An aspartate at the end of a strand stands out on a largely hydrophobic sheet in our target, the CRISPR-associated endoribonuclease Cas2 from Thermoanaerobaculum. Every structure and binding effect here is predicted by computation, and none is measured.

Target sequence: MHVLVAYDVVDDRRRVRLAQRLTELLHRVQKSVFQGEVDARTLEQIYERIHQETNLSEDSVLVLRLCGHCLASIDYLGVAKHFAGGSNEDEVI

Starting binder, a 64-residue minibinder: MSEAEIIAKLFRILLRLKSEGDIEEAIEAIKSEIEEAKKSGESEYVIEIAEQMLRFLERMRNRH

Here is the predicted structure of the unmutated complex.
């Protein structure tokens, strides 16, 4: 299944920590946006890491499960282009 | 309009907010897309995605 994670973490330390731990399981496509193809076990790990690294009274996290059509659209939108310019992918927007 | 194109538009709103956007503008844009999708008879999948994004943005706004 394809998963997208977006977050708004208030504390700098928690934000850096969460990003580090999500990079192990997903591809970072923007400062606070991650995506990837995962199985149910890895999705459970993603949720566990979110709970461990966030304070949900202050922080917000979005976890979406996407269809294959949505995956193609996200890649084509040049999300990686916004993240530090590490890719020369075309942008459709 | 295809399902994928609508989803991409919704993500563009979210991604623009995370880099430079105004949260009130993003919320209004998502609400407009939900209303348009409902009128056009779009799938529940599209509507649910948009509604999850709306709830995420509303929680973000309410903490500030």
């Amino acid at each position: 299944m394809h998963v997208l994670v977006a977050y708004d973490v208030v504390d700098d330390r928690r934000r850096v920590r969460l990003a580090q731990r999500l990079t192990e399981l997903l591809h970072r496509v923007q400062k606070s946006v991650f995506q990837g193809e995962v199985d149910a076990r890895t999705l459970e790990q993603i949720y566990e890491r979110i709970h461990q690294e966030t304070n949900l009274s202050e922080d917000s996290v979005l976890v979406l499960r996407l269809c294959g059509h949505c995956l193609a659209s996200i890649d084509y939108l040049g999300v990686a282009k916004h993240f530090a310019g590490g890719s020369n992918e075309d942008e459709v927007i | 309009m295809s399902e994928a194109e609508i989803i991409a538009k919704l993500f563009r709103i979210l991604l623009r907010l995370k880099s430079e956007g105004d949260i009130e503008e993003a919320i209004e844009a998502i609400k407009s897309e939900i209303e348009e999708a409902k009128k056009s008879g779009e799938s529940e999948y599209v509507i649910e995605i948009a509604e999850q994004m709306l709830r995420f943005l509303e929680r973000m706004r309410n903490r500030h």

The binder's first and third helices face the sheet, with its Arg63 reaching that aspartate, Asp8. Mutations are always in the binder, and the residues they contact are the target's. Each variant is built on and compared with the parent, the best design so far, which only a predicted improvement replaces.

Problem: Lys18 hydrogen-bonds to target Ser32 and the Tyr7 backbone, Arg59 grazes Ser60, and Arg63 forms a salt bridge with Asp8. What happens to binding in the Lys18Val + Arg59Lys + Arg63Glu variant?

Solution: Predicted binding goes down, and no reliable complex emerges. Placing a negative charge beside target Asp8 is a plausible cause, though the other mutations may contribute.

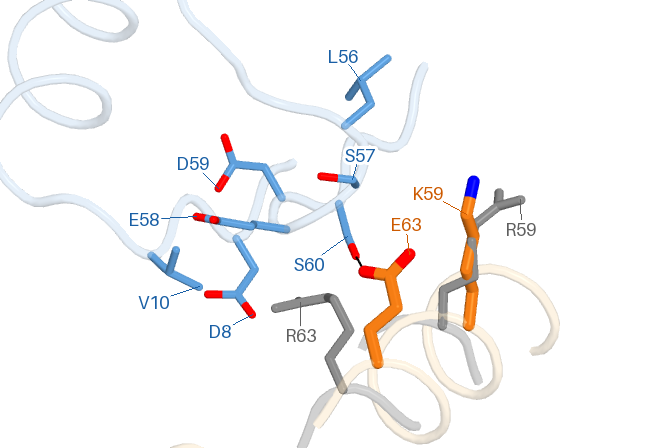
Arg63Glu and Arg59Lys near Asp8, Glu58 and Ser60, with old side chains gray, new ones orange and target residues blue. These views use one predicted model apiece and draw its polar contacts as dashes; a bond that most other predictions lack is treated as absent in the text.

Problem: Ile7 rests on target Cys70, while Arg63 engages Asp8 and Glu58. Does Ile7Thr + Arg63Gln do anything to binding at all?

Solution: Yes, it is predicted to weaken it, leaving the pose uncertain. Glutamine cannot form a salt bridge, and threonine offers less hydrophobic surface, so either could be responsible.

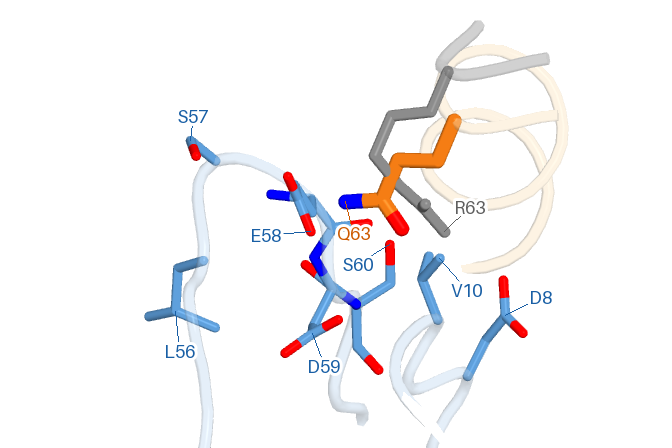
Arg63Gln near target Asp8 and Glu58, overlaid on the parent's pose.

Problem: Ala8 touches target Leu77, Met53 brushes Leu62 and Leu64, and Arg55 has no lasting partner. Evaluate Ala8Leu + Met53Ile + Arg55Ala: better binder, worse binder, or equivalent?

Solution: Equivalent, as modelled. Leu8 meets target Ser73 and Ile53 meets Leu64, while binder Tyr45 loses Cys70. The gains and losses may cancel.

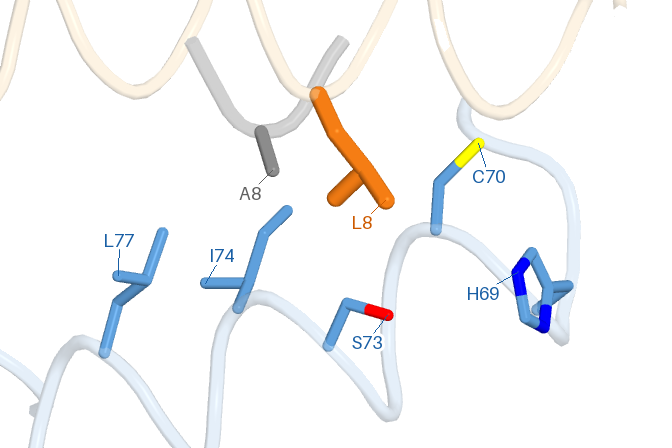
Ala8Leu beside target Ser73 and Leu77.

Problem: Ile7 contacts target Cys70, Leu15 lies against Gln30 and Val33, and Phe56 covers Ala6, Tyr7 and Ser60 through Leu62. How does Ile7Met + Leu15Ser + Phe56Met rate as a modification?

Solution: Harmful, the prediction says, and no dependable pose results. Flexible methionine may cover the sheet less well than a flat ring, though nothing separates the three mutations.

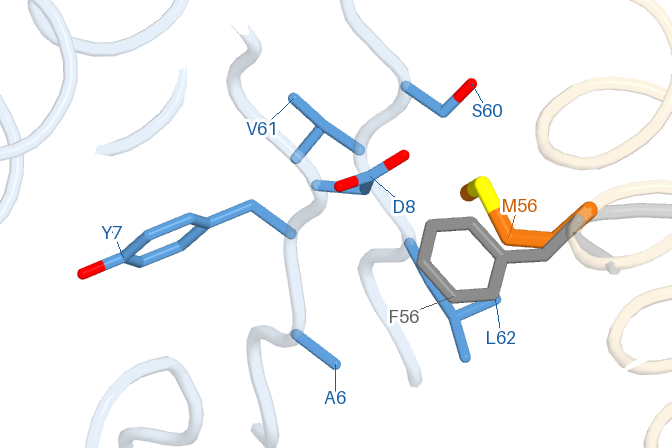
Phe56Met over target Ala6, Tyr7 and Leu62, overlaid on the parent's pose.

Problem: Ala4 touches target His69, and Ala26 is away from the interface. Tyr45 lies against Leu66, Cys67 and Cys70 and hydrogen-bonds to the backbone there. Is Ala4Asn + Ala26Gly + Tyr45Asn predicted to strengthen or weaken binding?

Solution: It is predicted to strengthen it, and becomes the parent. Asn4 grazes target Cys67 and Cys70, and Asn45 has no steady partner. The binder shifts, bringing its Ile49 and Gln52 onto target Ile74 and its Arg59 into a hydrogen bond with Ser60. Removing the bulky tyrosine may permit a better overall seating.

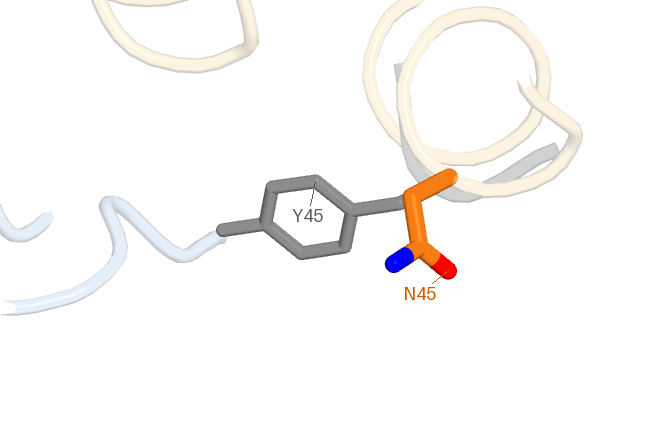
Tyr45Asn, with the old binder laid onto the new pose and no target residue near enough to draw.

Problem: Asn4 skims target Cys67 and Cys70, Phe56 now also reaches Tyr76, and Met60 leans on Asp8. Can you tell me how binding shifts, if at all, with Asn4Tyr + Phe56Ile + Met60Glu?

Solution: It shifts sharply downward in the prediction, with no trustworthy pose. Losing the ring and adding an acid beside target Asp8 are both reasonable suspects.

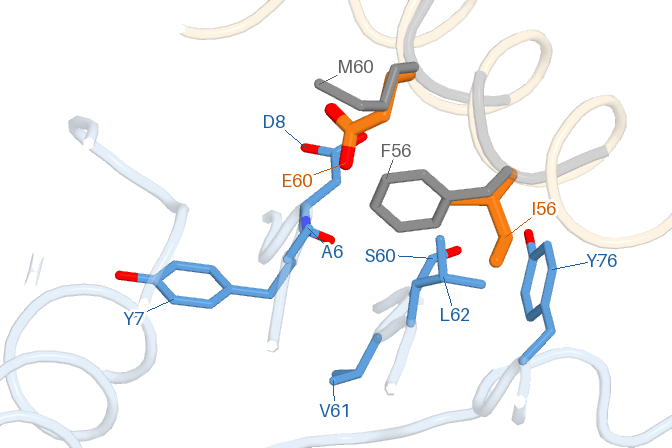
Phe56Ile and Met60Glu near target Asp8, Leu62 and Tyr76, overlaid on the parent's pose.

Problem: Ile49 sits on target Ile74, and Arg63 pairs with Asp8 while touching Val10. What happens to binding with Ile49Phe + Arg63Lys?

Solution: Predicted binding falls steeply, and the binder finds no clear placement. Phenylalanine may crowd target Ile74, and lysine keeps the charge but lacks arginine's broad hydrogen-bonding head.

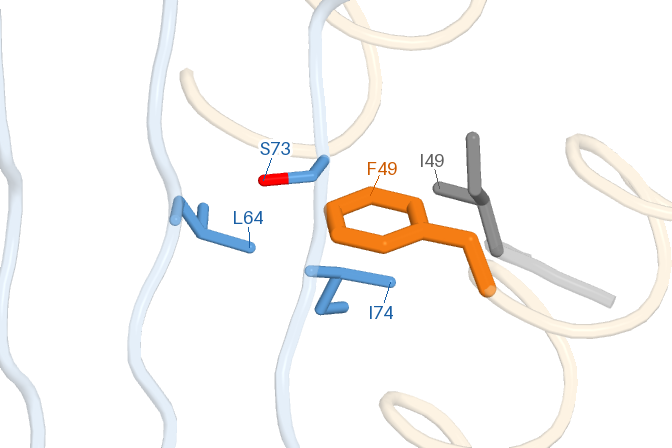
Ile49Phe near target Leu64 and Ile74, overlaid on the parent's pose.

Problem: Gln52 contacts target Ile74 and Tyr76, and Arg55 also lies on Tyr76. Does Gln52Thr + Arg55Ala do anything to binding?

Solution: Yes, it strengthens predicted binding and is carried forward. Both new residues keep the same partners, so the contacts alone do not explain the gain. Compact side chains may cost less to immobilize against this hydrophobic patch.

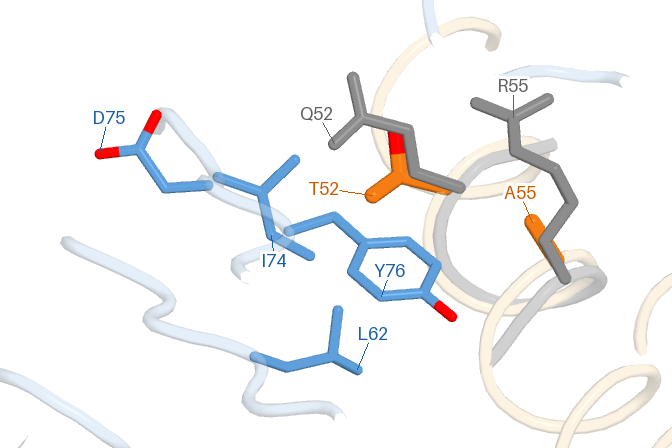
Gln52Thr and Arg55Ala beside target Ile74 and Tyr76.

Problem: Leu14 only brushes target Gln30, Val33 and Leu62, and Ala55 touches Tyr76. Does Leu14Met + Ala55Glu make a better, worse or equivalent binder?

Solution: A worse binder, by prediction. Met14 reaches target Leu4 and Leu62, and Glu55 touches Tyr76 and Lys81. These added contacts do not account for the decline, though partly burying a charge could be costly.

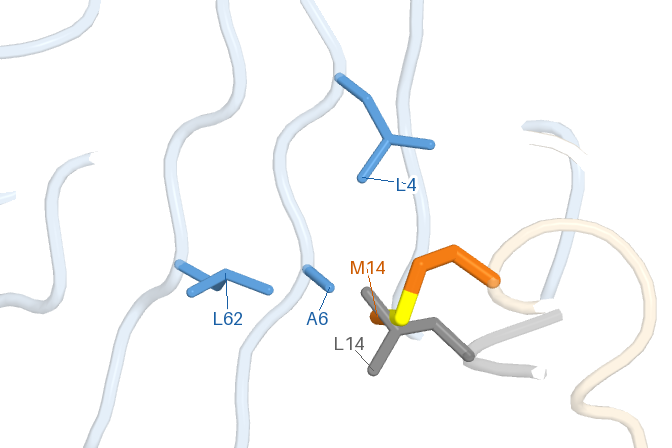
Leu14Met near target Leu4, Ala6 and Leu62.

Problem: Lys18 now rests against target Gln30, while Ala8 and Glu25 have no steady partners. How does Ala8Leu + Lys18Met + Glu25Gly rate?

Solution: Beneficial, according to the model, so it becomes the parent. Leu8 reaches target Leu66 and Met18 meets Ala6 and Val33, although binder Arg59 loses its bond to Ser60. Extra hydrophobic coverage may help, but Ala8Leu also appeared in a neutral variant in the earlier pose.

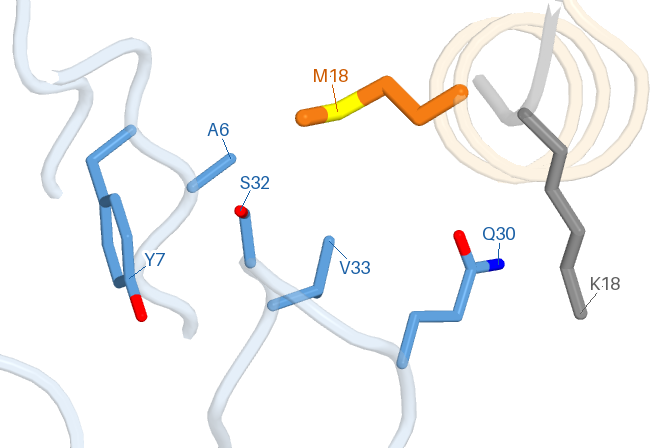
Lys18Met near target Ala6, Gln30 and Val33.

Problem: Leu15 touches target Gln30 and Val33, with a backbone hydrogen bond to Gln30. Met53 contacts Ile74, and Glu58 has no regular partner. Is Leu15Lys + Met53Gln + Glu58Trp expected to strengthen or weaken binding?

Solution: It is expected to weaken it greatly, with no credible complex. Two hydrophobic contact residues turn polar at once, which probably suits target Val33 and Ile74 poorly.

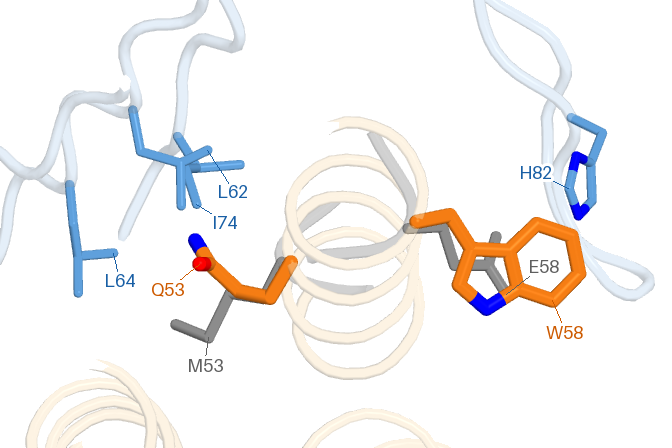
Met53Gln and Glu58Trp near target Leu62, Ile74 and His82, overlaid on the parent's pose.

Problem: Ile7 now lies on target Leu64, Leu15 on Gln30 and Val33, and Asn62 has no steady contact. How does binding shift with Ile7Ala + Leu15Ala + Asn62Ala?

Solution: The computed shift is upward, giving a new parent. Ala7 keeps target Leu64, and Ala15 keeps Val33 and the backbone bond to Gln30. Binder Asn4 gains Leu66, Phe11 gains Val5 and Leu8 trades Leu66 for Leu4, while Met18 loses Val33. Smaller side chains may let the first helix settle closer.

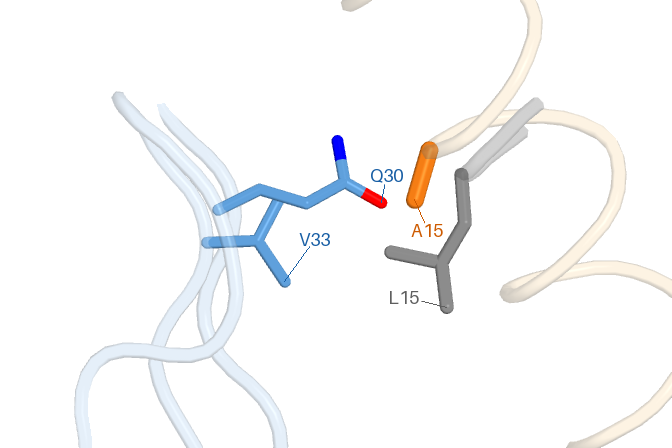
Leu15Ala beside target Gln30 and Val33.

Problem: Ala7 touches target Leu64, Met18 touches Ala6, and Arg59 skims the area around Ser60 and Tyr76. What happens to binding with Ala7Phe + Met18His + Arg59Gln?

Solution: It drops heavily in the prediction, and the pose is unresolved. A ring may not fit where alanine sits, and histidine may suit target Ala6 less than methionine does.

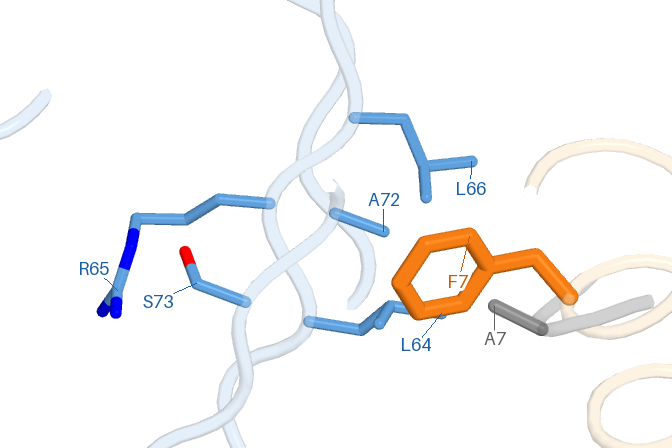
Ala7Phe near target Leu64, Leu66 and Ala72, overlaid on the parent's pose.

Problem: Asn4 touches target Leu66 and hydrogen-bonds to the Cys67 backbone, while Ala15 meets Gln30 and Val33. Does Asn4Tyr + Ala15Ser do anything to binding?

Solution: Not really, it is predicted to be neutral. Tyr4 lies on target Leu66 and Cys67 without the hydrogen bond, while binder Ser15 and Ser19 add bonds to Gln30. These changes may offset each other.

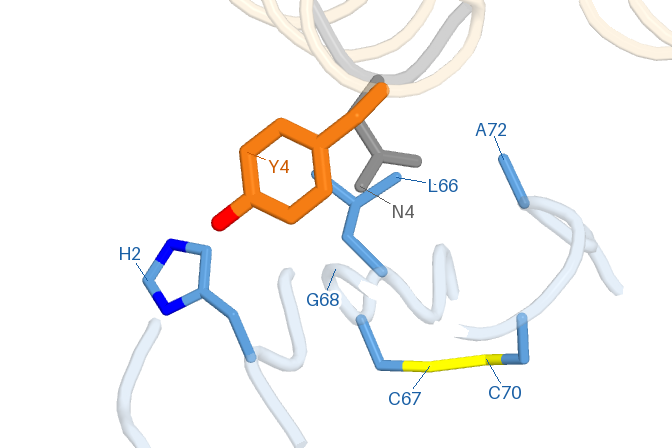
Asn4Tyr beside target Leu66 and Cys67.

Problem: Asn4 engages target Leu66 and Cys67, and Ala7 sits on Leu64. Evaluate Asn4Phe + Ala7Met: better, worse or equivalent?

Solution: Much worse, as computed. Both new side chains land on target Leu66, the Cys67 bond disappears, and binder Leu8 loses Leu4. Since a ring at binder position 4 was tolerated alongside Ser15, bulk at position 7 is the likelier problem.

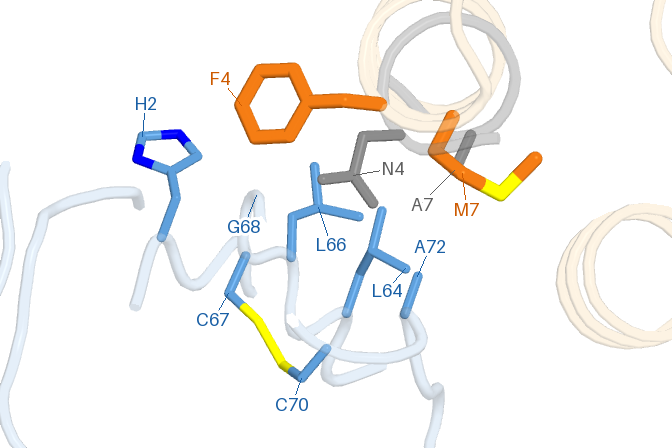
Asn4Phe and Ala7Met near target Leu64, Leu66 and Cys67.

Problem: Asn4 bonds to target Cys67, Ala7 touches Leu64, and Phe11 nestles among Leu4, Val5, Ala6, Val33 and Leu64. How does Asn4His + Ala7Ser + Phe11Tyr rate?

Solution: Very harmful, by prediction. His4 keeps the bond, but Ser7 makes only glancing contact. Tyr11 hydrogen-bonds to target His2 and Gln35 and leaves Val5, Ala6 and Val33, while binder Ala15 loses its Gln30 bond. The hydroxyl may draw the ring out of its hydrophobic seat.

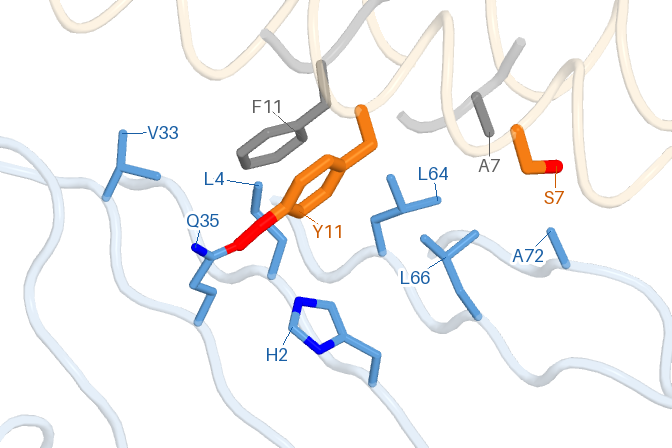
Phe11Tyr and Ala7Ser near target His2, Leu4, Gln35 and Leu64.

Problem: Leu17 has no lasting target contact, and Met53 rests on target Ile74. Is Leu17Tyr + Met53Ile predicted to strengthen or weaken binding?

Solution: It is predicted to strengthen it, and takes over as parent. Ile53 keeps target Ile74, Tyr17 has no steady partner, and binder Phe11 loses Val33. The contacts offer no explanation, and Met53Ile was earlier part of a neutral variant.

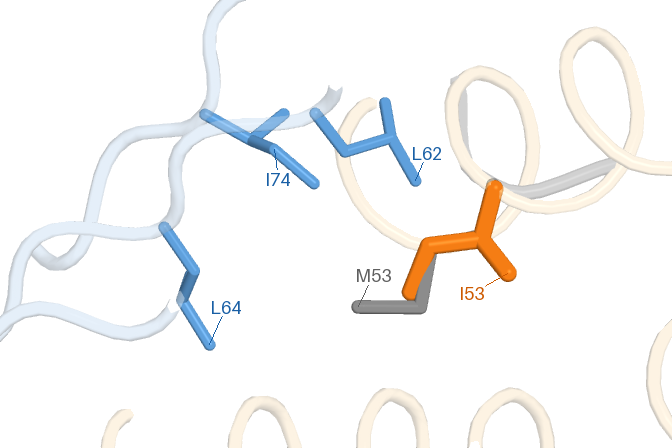
Met53Ile beside target Leu62, Leu64 and Ile74.

Problem: Met1 makes no steady contact, and Ser19 grazes target Gln30. How does binding shift, if at all, with Met1Pro + Ser19Ala?

Solution: Predicted binding hardly shifts. Pro1 stays clear and Ala19 still just brushes target Gln30, suggesting that both positions are peripheral.

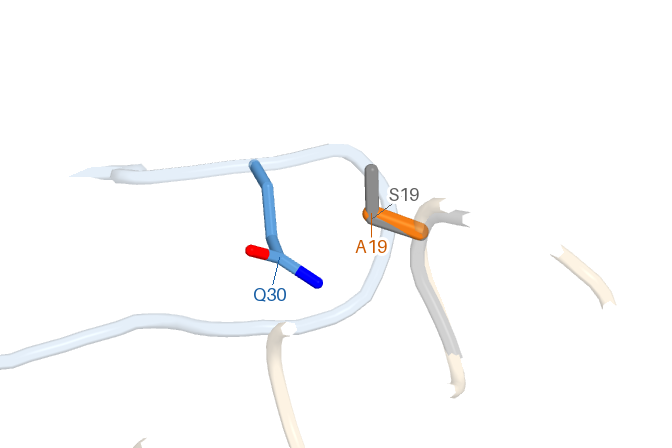
Ser19Ala near target Gln30.

Problem: Asn4 contacts target Leu66 and bonds to Cys67, while Ala15 touches Val33 and bonds to Gln30. What happens to binding with Asn4Leu + Ala15Gly?

Solution: It is predicted to go down. Leu4 keeps target Leu66, but both hydrogen bonds vanish and Gly15 scarcely reaches Val33. Glycine may also loosen the helix, and new contacts from binder Phe11 and Arg59 apparently do not compensate.

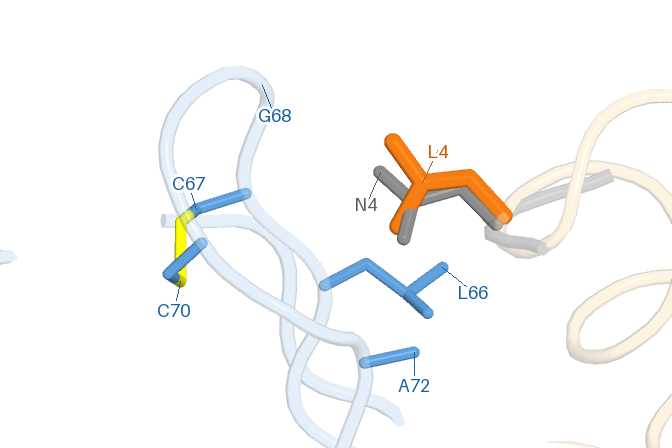
Asn4Leu beside target Leu66 and Cys67.

The best design is the parent that Leu17Tyr + Met53Ile produced. It has a confidently modelled interface and is predicted to bind far better than the start.

Final sequence: MSENEIALKLFRILARYMSEGDIEGGIEAIKSEIEEAKKSGESENVIEIAETILAFLERMRARH

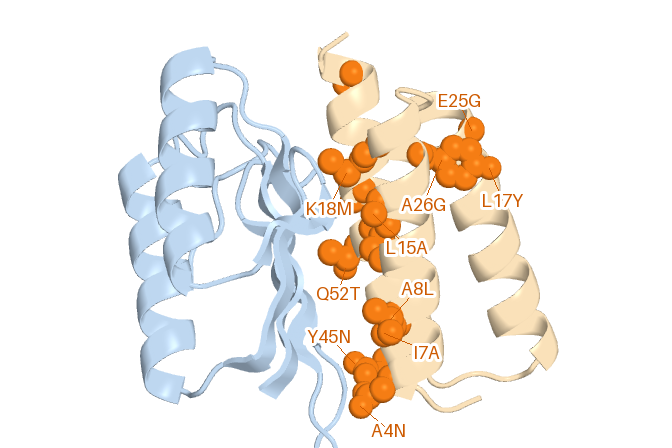
The final complex, with the target pale blue, the binder pale orange and side chains that differ from the start as orange spheres.

The predictions favor two phenylalanines on this target's sheet: binder Phe11 over Leu4, Val5, Ala6 and Leu64, and binder Phe56 over Ala6 through Asp8, Ser60 through Leu62, and Tyr76. They also favor binder Arg63 paired with target Asp8, with the uncharged Met60 alongside. Every variant that replaced one of these fared worse, though always with other mutations present.

Around them, the models prefer small residues at binder positions 7 and 15, facing target Leu64 and Val33, with alanine at both and serine tolerated at 15. Binder Leu8 covers target Leu4 and Leu66, and the compact Ile49, Thr52 and Ile53 surround Ile74. At the edge, binder Asn4 and Asn45 hydrogen-bond to the target backbone at Cys67 and Ala72.

The predictions argue against acids near target Asp8, bulk at binder positions 7 and 49, glycine at 15, and polar replacements at 11 or 53. Added contacts alone do not reliably improve predicted binding, and a close fit seems to matter more.